# Side-chain swaps in a minibinder against a DUF4625 protein

The target was a bacterial DUF4625 domain-containing protein.

Target sequence: MIRVANKAVFSLLALLSLAACSGENEEEKDMEKPVITDAGITANPIDCQVYRRGDVIPFQYVFQDNKALGSYNIEIHNNFDHHTHGTSATDCPLDAKKAPVKAWVYNQDFSIPAGTKTFTGRQDIRIPADIDAGDYHFMIRLTDATGWQELKAMSIKIVE

Starting minibinder sequence: QPPPYYDPEFAEQRLRELEELLEHMRRQAQQYGMDPETLRQYENLYRKRQQLRQRMEEAQRQQQ

The two are predicted to dock like this:
Amino acid sequence: MIRVANKAVFSLLALLSLAACSGENEEEKDMEKPVITDAGITANPIDCQVYRRGDVIPFQYVFQDNKALGSYNIEIHNNFDHHTHGTSATDCPLDAKKAPVKAWVYNQDFSIPAGTKTFTGRQDIRIPADIDAGDYHFMIRLTDATGWQELKAMSIKIVE
Amino acid sequence: QPPPYYDPEFAEQRLRELEELLEHMRRQAQQYGMDPETLRQYENLYRKRQQLRQRMEEAQRQQQ
């Protein structure tokens, strides 16, 4: 688990409330990142998942935080250039590199009810029928109530 | 260790990625038009880029 120092995450209130001994404020803010997991469900997508253009992605994952969840974001963008997102790597076979012509881009935020510690996120995401087929990243960004974020990056393939 | 989205090097990399995505969508709109759903995705990404720029400026003022 990444422990992250208390940065000035509250531009107004955190600056005024920070003391020389910041231990109390950091304990209250809880530096533990939220968790993205598949506990008790069949997660979708899984890494290397294949879909067709026009399919509906039956997205579902379980989100957990030791204090309170905040929101999640789903982003889908092409990986025709074979880039990576930090240290997360996949062993999925990728098509040859290419330039995007009409690559799909999706980005949507979703709220989680206040005070929730465990939440199953479900979304039906329609893949347009007229976008470039190929390799895509599926990115889940989960943010807890205090602003800490976890990223799950997966490779998916969209075929014709 | 700071959160990944606050790290200055991570933030700069993400900003470049957002700018590239937005530019790609703009070029697509010129060639193929932009339906309402694609426009919504463009607006979401545009908002993310603006928020990231604001956060980076705020962090710079506080750290310097």
């Amino acid at each position: 688990m990444i422990r992250v120092a208390n940065k000035a995450v509250f531009s107004l209130l955190a600056l005024l409330s920070l003391a020389a001994c910041s231990g109390e404020n950091e304990e209250e803010k809880d530096m533990e990142k939220p968790v993205i997991t598949d506990a008790g469900i069949t997660a979708n997508p899984i890494d290397c998942q294949v879909y067709r253009r026009g399919d509906v992605i039956p997205f579902q994952y379980v989100f957990q935080d030791n204090k309170a969840l905040g929101s999640y974001n789903i982003e889908i963008h092409n990986n025709f250039d074979h880039h990576t997102h930090g240290t997360s790597a996949t062993d999925c076979p990728l098509d040859a590199k290419k330039a995007p012509v009409k690559a799909w881009v999706y980005n949507q935020d979703f709220s989680i009810p206040a005070g929730t510690k465990t939440f199953t996120g479900r979304q039906d995401i329609r893949i347009p029928a007229d976008i470039d087929a190929g390799d895509y990243h599926f990115m889940i960004r989960l943010t807890d109530a205090t602003g800490w974020q976890e990223l799950k990056a997966m490779s998916i393939k969209i075929v014709e | 260790q700071p959160p990944p989205y606050y790290d200055p090097e991570f933030a700069e990399q993400r900003l470049r990625e957002l700018e590239e995505l937005l530019e790609h969508m703009r070029r697509q709109a010129q060639q193929y038009g932009m339906d309402p759903e694609t426009l919504r995705q463009y607006e979401n990404l545009y908002r993310k880029r603006q928020q990231l720029r604001q956060r980076m400026e705020e962090a710079q003022r506080q750290q310097q």

Every structure and binding outcome here was predicted by modeling the interface, and none was measured.

Round 1. Y32→K replaced a tyrosine in the binder's first helix that rested against target K102. Predicted binding was about the same, so the starting sequence remained the working design. The lysine only grazed target V101 and K102, while the binder shifted and its E17 gained a hydrogen bond to target H85. Either the tyrosine had contributed little, or the new bond offset its loss.

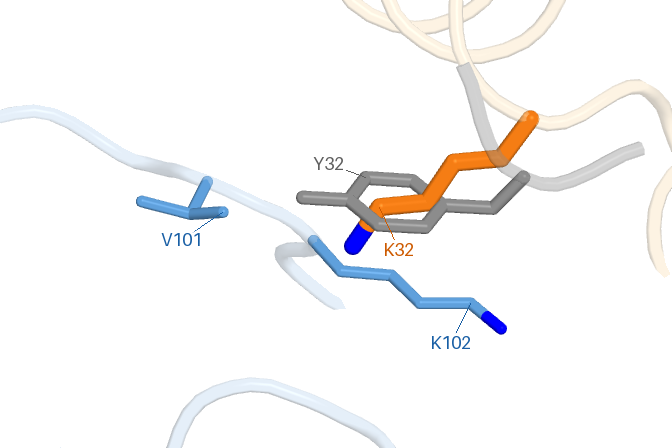
Y32→K beside target V101 and K102, with the old side chain in gray, the new one in orange and target residues in blue. Only one of the repeated predictions is pictured each time, with dashes for its possible hydrogen bonds; the text counts only contacts that most of the models share.

Round 2. Q1→W changed the binder's first residue, in a loop and without lasting target contact. The variant performed comparably in silico and was not kept. Although the binder shifted, tryptophan found no steady partner either, suggesting that this end lay outside the interface.

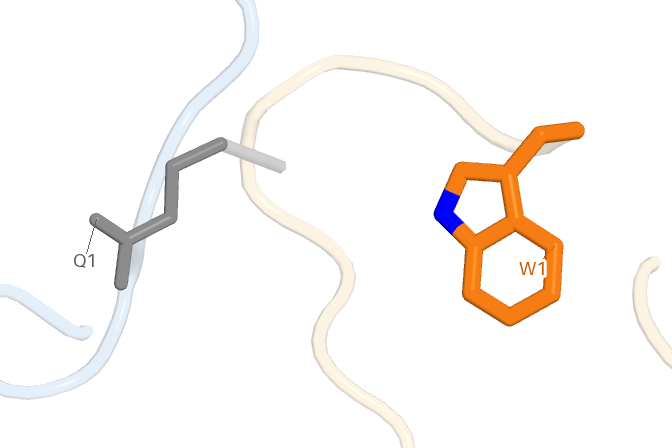
Q1→W, with the old binder overlaid on the new pose and no target residue near enough to draw.

Round 3. Y32→F removed the hydroxyl from the ring lying against target K102. This variant was predicted to bind much more tightly and became the working design. The binder shifted, and phenylalanine packed against both target V101 and K102. A wholly nonpolar ring probably suited the valine and the lysine's hydrocarbon stem better than a side chain with a polar tip.

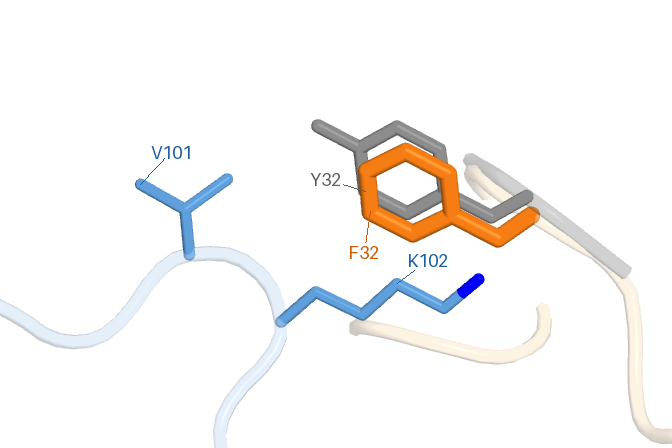
Y32→F beside target V101 and K102.

Round 4. R14→Y replaced a first-helix arginine that formed a salt bridge with target E75 while sitting near the like-charged target R141. Predicted binding was far weaker, and arginine stayed. Tyrosine lay against R141, but the bridge was gone. The binder moved: its E17 engaged target H85 and R141, its Q28 lost a hydrogen bond to the target A103 backbone, and its Q41 left target Y106. The losses apparently outweighed any relief from charge repulsion.

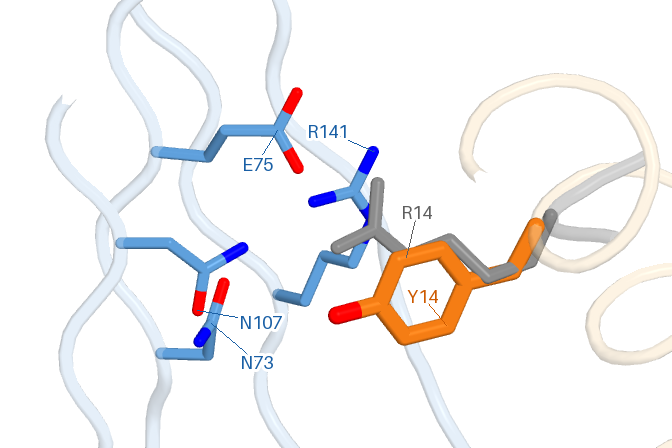
R14→Y among target N73, E75, N107 and R141, with the old binder overlaid on the new pose.

Round 5. L45→N put an amide in place of a second-helix leucine that touched target N107. The swap heavily underperformed in silico and was dropped. The variant could not be placed reliably on the target, so its contacts were unknown. Asparagine may have given up nonpolar packing while adding a polar group that was costly to bury.

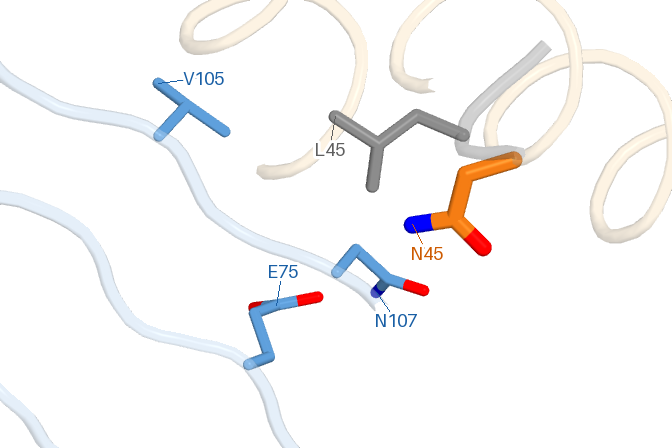
L45→N overlaid on the earlier design's pose, near target E75, V105 and N107.

Round 6. E17→R reversed the charge of a first-helix residue that only brushed target H85. The result was expected to be a much weaker binder, so glutamate remained. No dependable binding arrangement emerged. Repulsion from nearby target R141 was a plausible cause, though there were no reliable contacts to confirm it.

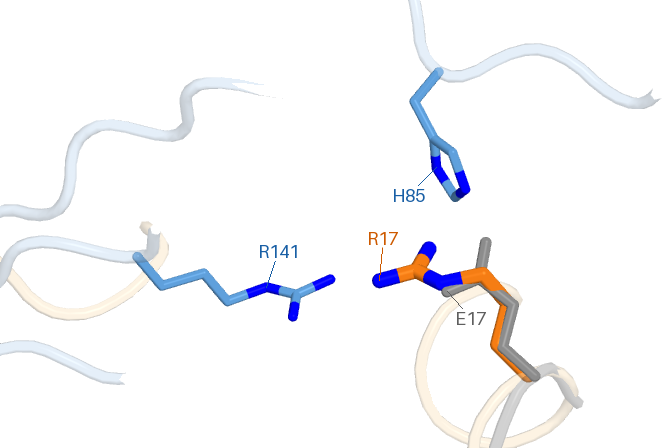
E17→R overlaid on the earlier design's pose, near target H85 and R141.

Round 7. L45→Y exchanged the leucine against target N107 for a large aromatic residue. The variant was predicted to bind far more weakly and was set aside. Tyrosine reached target E75, V105 and N107 and hydrogen-bonded to the target Y106 backbone, but the binder shifted and its Q41 lost a hydrogen bond to target Q108. The ring probably made its extra contacts at the expense of the surrounding fit.

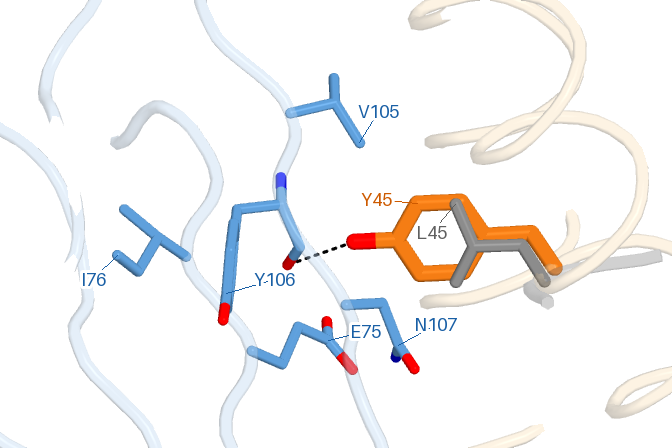
L45→Y among target E75, I76, V105, Y106 and N107.

Round 8. R40→N shortened and neutralized a second-helix side chain that hydrogen-bonded to target Q108. It outperformed the working design in silico and was carried forward. Asparagine kept that bond, and binder E17 gained one to target H85. A shorter side chain may have been less costly to hold still, but the contacts did not clearly explain the gain, since the E17 bond had also appeared in unimproved variants.

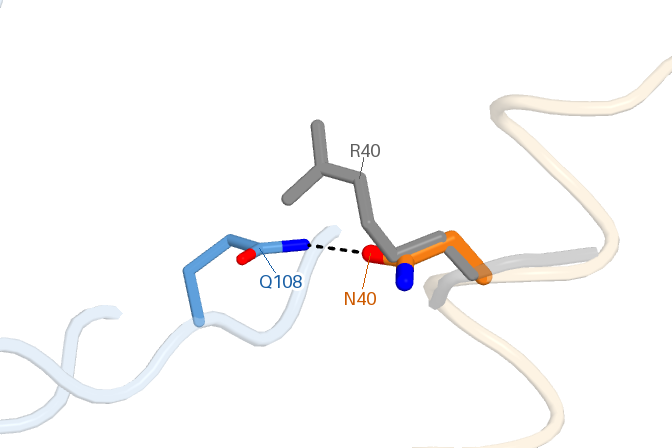
R40→N beside target Q108.

Round 9. R14→Y, now made alongside binder N40, again replaced the arginine paired with target E75. Predicted binding fell sharply, and the swap was discarded. Tyrosine leaned on target R141 and hydrogen-bonded to target N107, while binder H24, N40 and Q41 lost contacts with target A103, Q108 and V105, respectively. The missing salt bridge, common to both tyrosine rounds, was the likeliest cause.

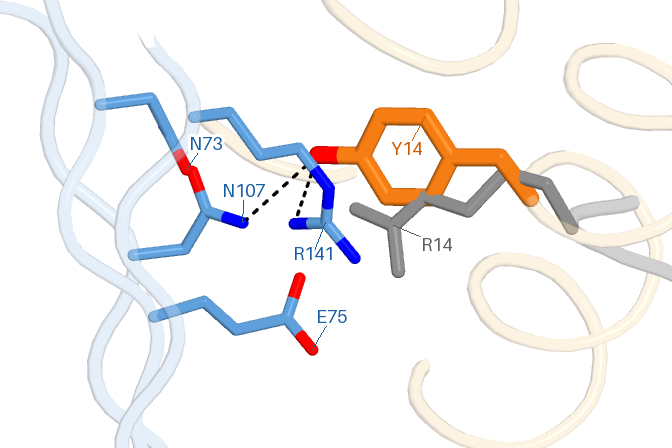
R14→Y among target N73, E75, N107 and R141.

Round 10. F32→H put a smaller, polar ring where phenylalanine covered target V101 and K102. The variant underperformed by a wide margin in silico, and phenylalanine was retained. Histidine scarcely reached K102, and binder Q41 lost its packing against target V105. Together with the tyrosine and lysine results, this suggested that the site rewarded nonpolar surface more than aromatic character alone.

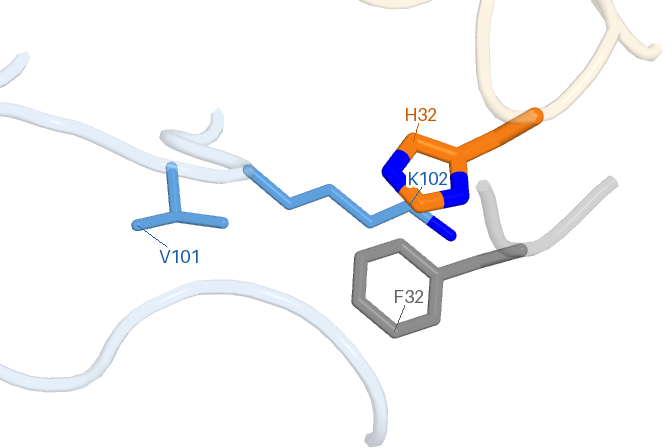
F32→H beside target V101 and K102.

Round 11. R14→D substituted a short acid for the arginine bridging to target E75. Much weaker binding was predicted, leaving the working design unchanged. Aspartate made only glancing contact with target R141, and the binder shifted, bringing its Y5 against target G147. The acid was probably too short to pair well with R141, and it placed negative charge near E75.

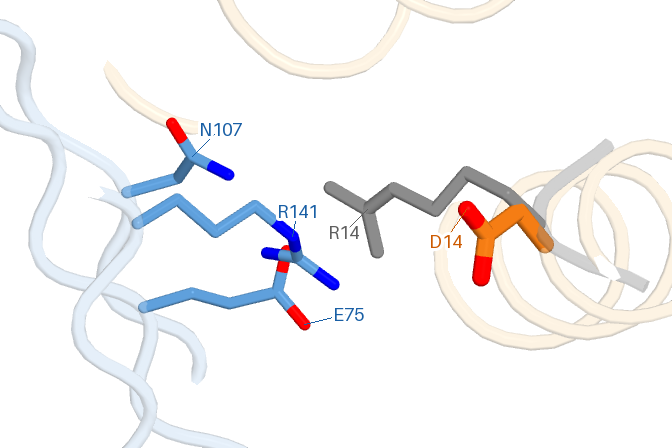
R14→D near target E75, N107 and R141.

Round 12. P4→H replaced a proline in the binder's opening loop that sat against target G147. Predicted binding hardly changed, and proline stayed. Histidine merely skimmed target T146 and G147, so the proline's packing seemed to matter little.

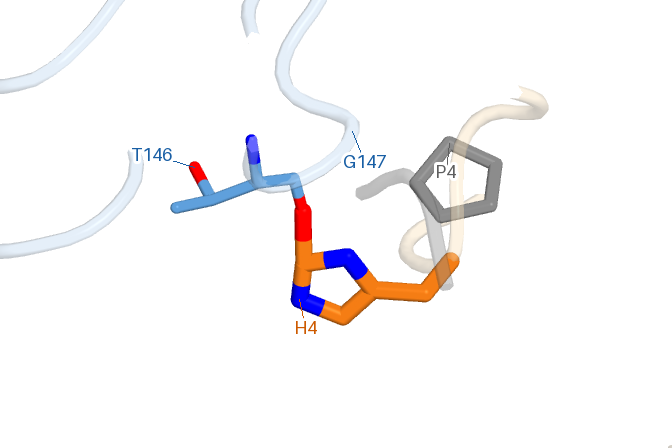
P4→H beside target T146 and G147.

Round 13. K48→R altered a second-helix lysine that lay along target N107 and formed a salt bridge with target D109. The variant was expected to be a weaker binder and was not adopted. Arginine preserved the bridge but packed against target N73 instead of N107. Its broader charged group may have fitted less well, even though the charge was conserved.

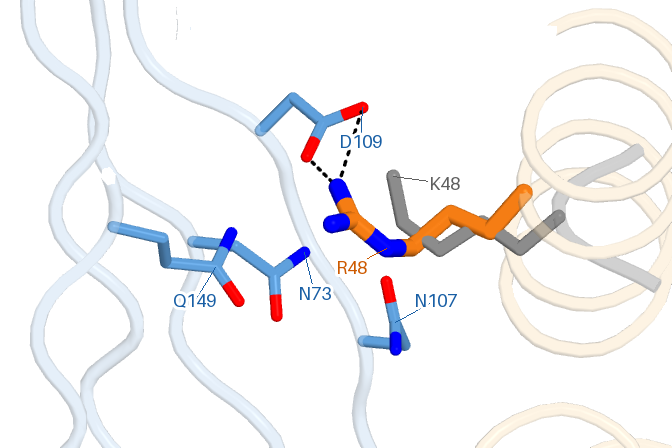
K48→R among target N73, N107, D109 and Q149.

Round 14. L45→F placed a nonpolar ring where leucine met target N107. Predicted binding was much weaker, so leucine was kept. Phenylalanine contacted target E75, V105, Y106 and N107, but binder N40 and Q41 lost their hydrogen bonds to target Q108, and binder H24 left target A103. Because tyrosine had fared similarly, bulk looked a likelier problem than the hydroxyl.

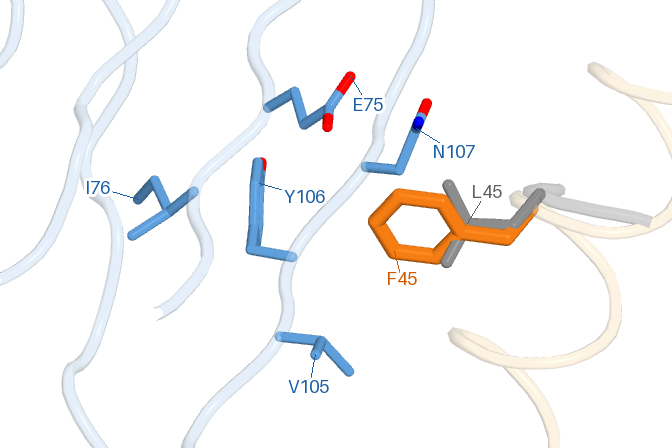
L45→F among target E75, I76, V105, Y106 and N107.

Round 15. H24→M replaced a first-helix histidine resting on target P100 and A103. The variant was predicted to bind more tightly and became the working design. Methionine kept both partners, while binder Q28 gained packing against target V101 and binder N40 lost its hydrogen bond to target Q108. A flexible, nonpolar chain probably matched the proline and alanine better than a polar ring.

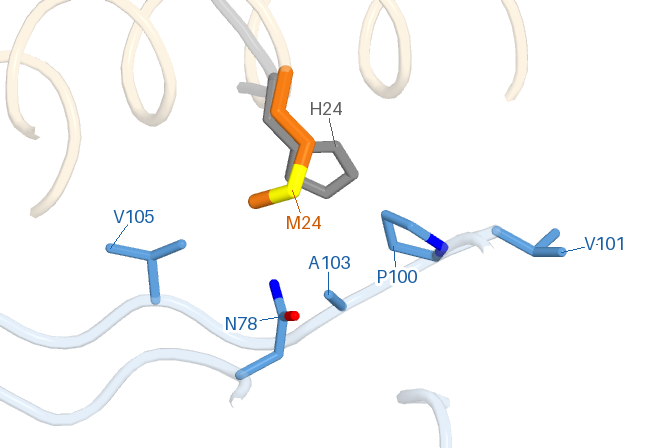
H24→M among target N78, P100, V101, A103 and V105.

Round 16. Q28→N shortened a first-helix glutamine that touched target V101 and K102 and hydrogen-bonded to the target A103 backbone. It greatly underperformed in silico and was dropped. The modeling gave no trustworthy placement from which to read new contacts. With one less methylene, the amide may have fallen short of the backbone.

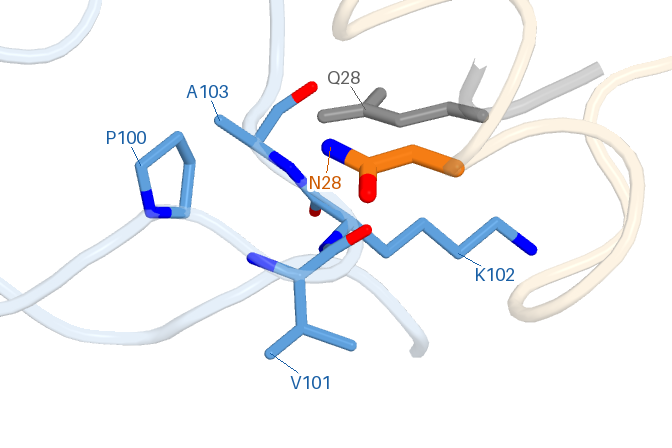
Q28→N overlaid on the earlier design's pose, near target P100, V101, K102 and A103.

Round 17. L21→I moved the branch point of a first-helix side chain set against target H77. Predicted binding was essentially unchanged, and leucine remained. Isoleucine kept that contact and also reached target V105, suggesting that the site accepted either aliphatic shape.

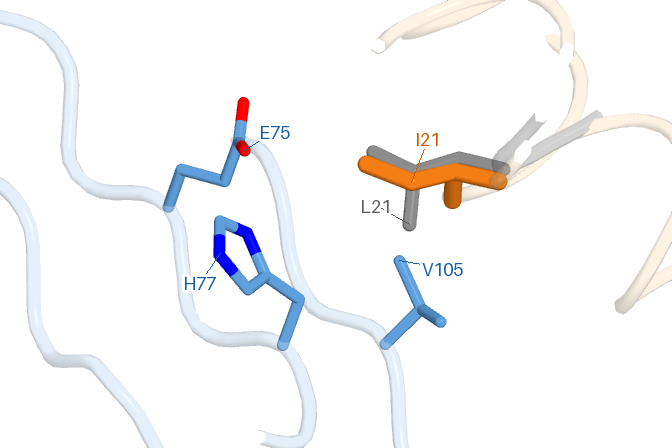
L21→I near target E75, H77 and V105, with the old binder overlaid on the new pose.

The best design overall carried H24→M + Y32→F + R40→N. Its interface was modeled with confidence, and it was predicted to bind far more tightly than the starting design.

Final sequence: QPPPYYDPEFAEQRLRELEELLEMMRRQAQQFGMDPETLNQYENLYRKRQQLRQRMEEAQRQQQ

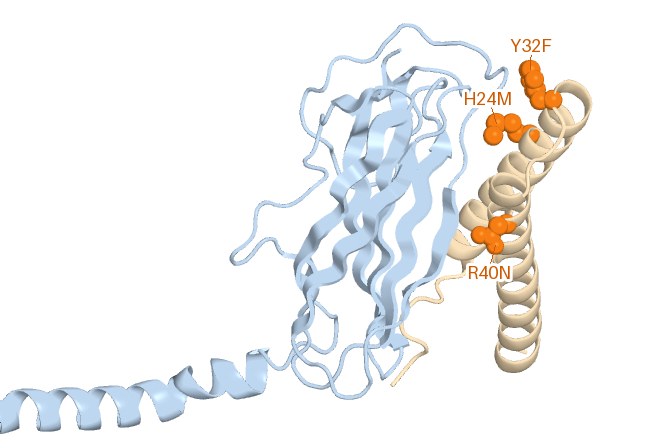
The whole final complex, with the target in pale blue, the binder in pale orange and the side chains changed by H24→M + Y32→F + R40→N as orange spheres.

Against the target loop from P100 to A103, the predictions favored nonpolar side chains on the binder's first helix: methionine at 24 and phenylalanine at 32, with a glutamine at 28 long enough to reach the backbone. Nearby, binder position 21 accepted leucine or isoleucine against target H77. On the second helix, they favored a medium-sized aliphatic leucine at 45, against target V105 and N107, and asparagine over arginine at 40. Binder M25 packed against target V105, and binder Q41 and N44 hydrogen-bonded to the target N107 backbone, although these positions were never varied.

For the target's acidic residues, the predictions favored arginine at binder position 14, facing E75, and lysine at 48, facing D109. The swaps at binder positions 1 and 4 made little difference. The binder changes to avoid, as modeled, were losing the salt bridge at 14, arginine at 17 or 48, a shorter amide at 28, a polar side chain at 32, and either a small polar residue or a bulky ring at 45, even when that ring touched more of the target.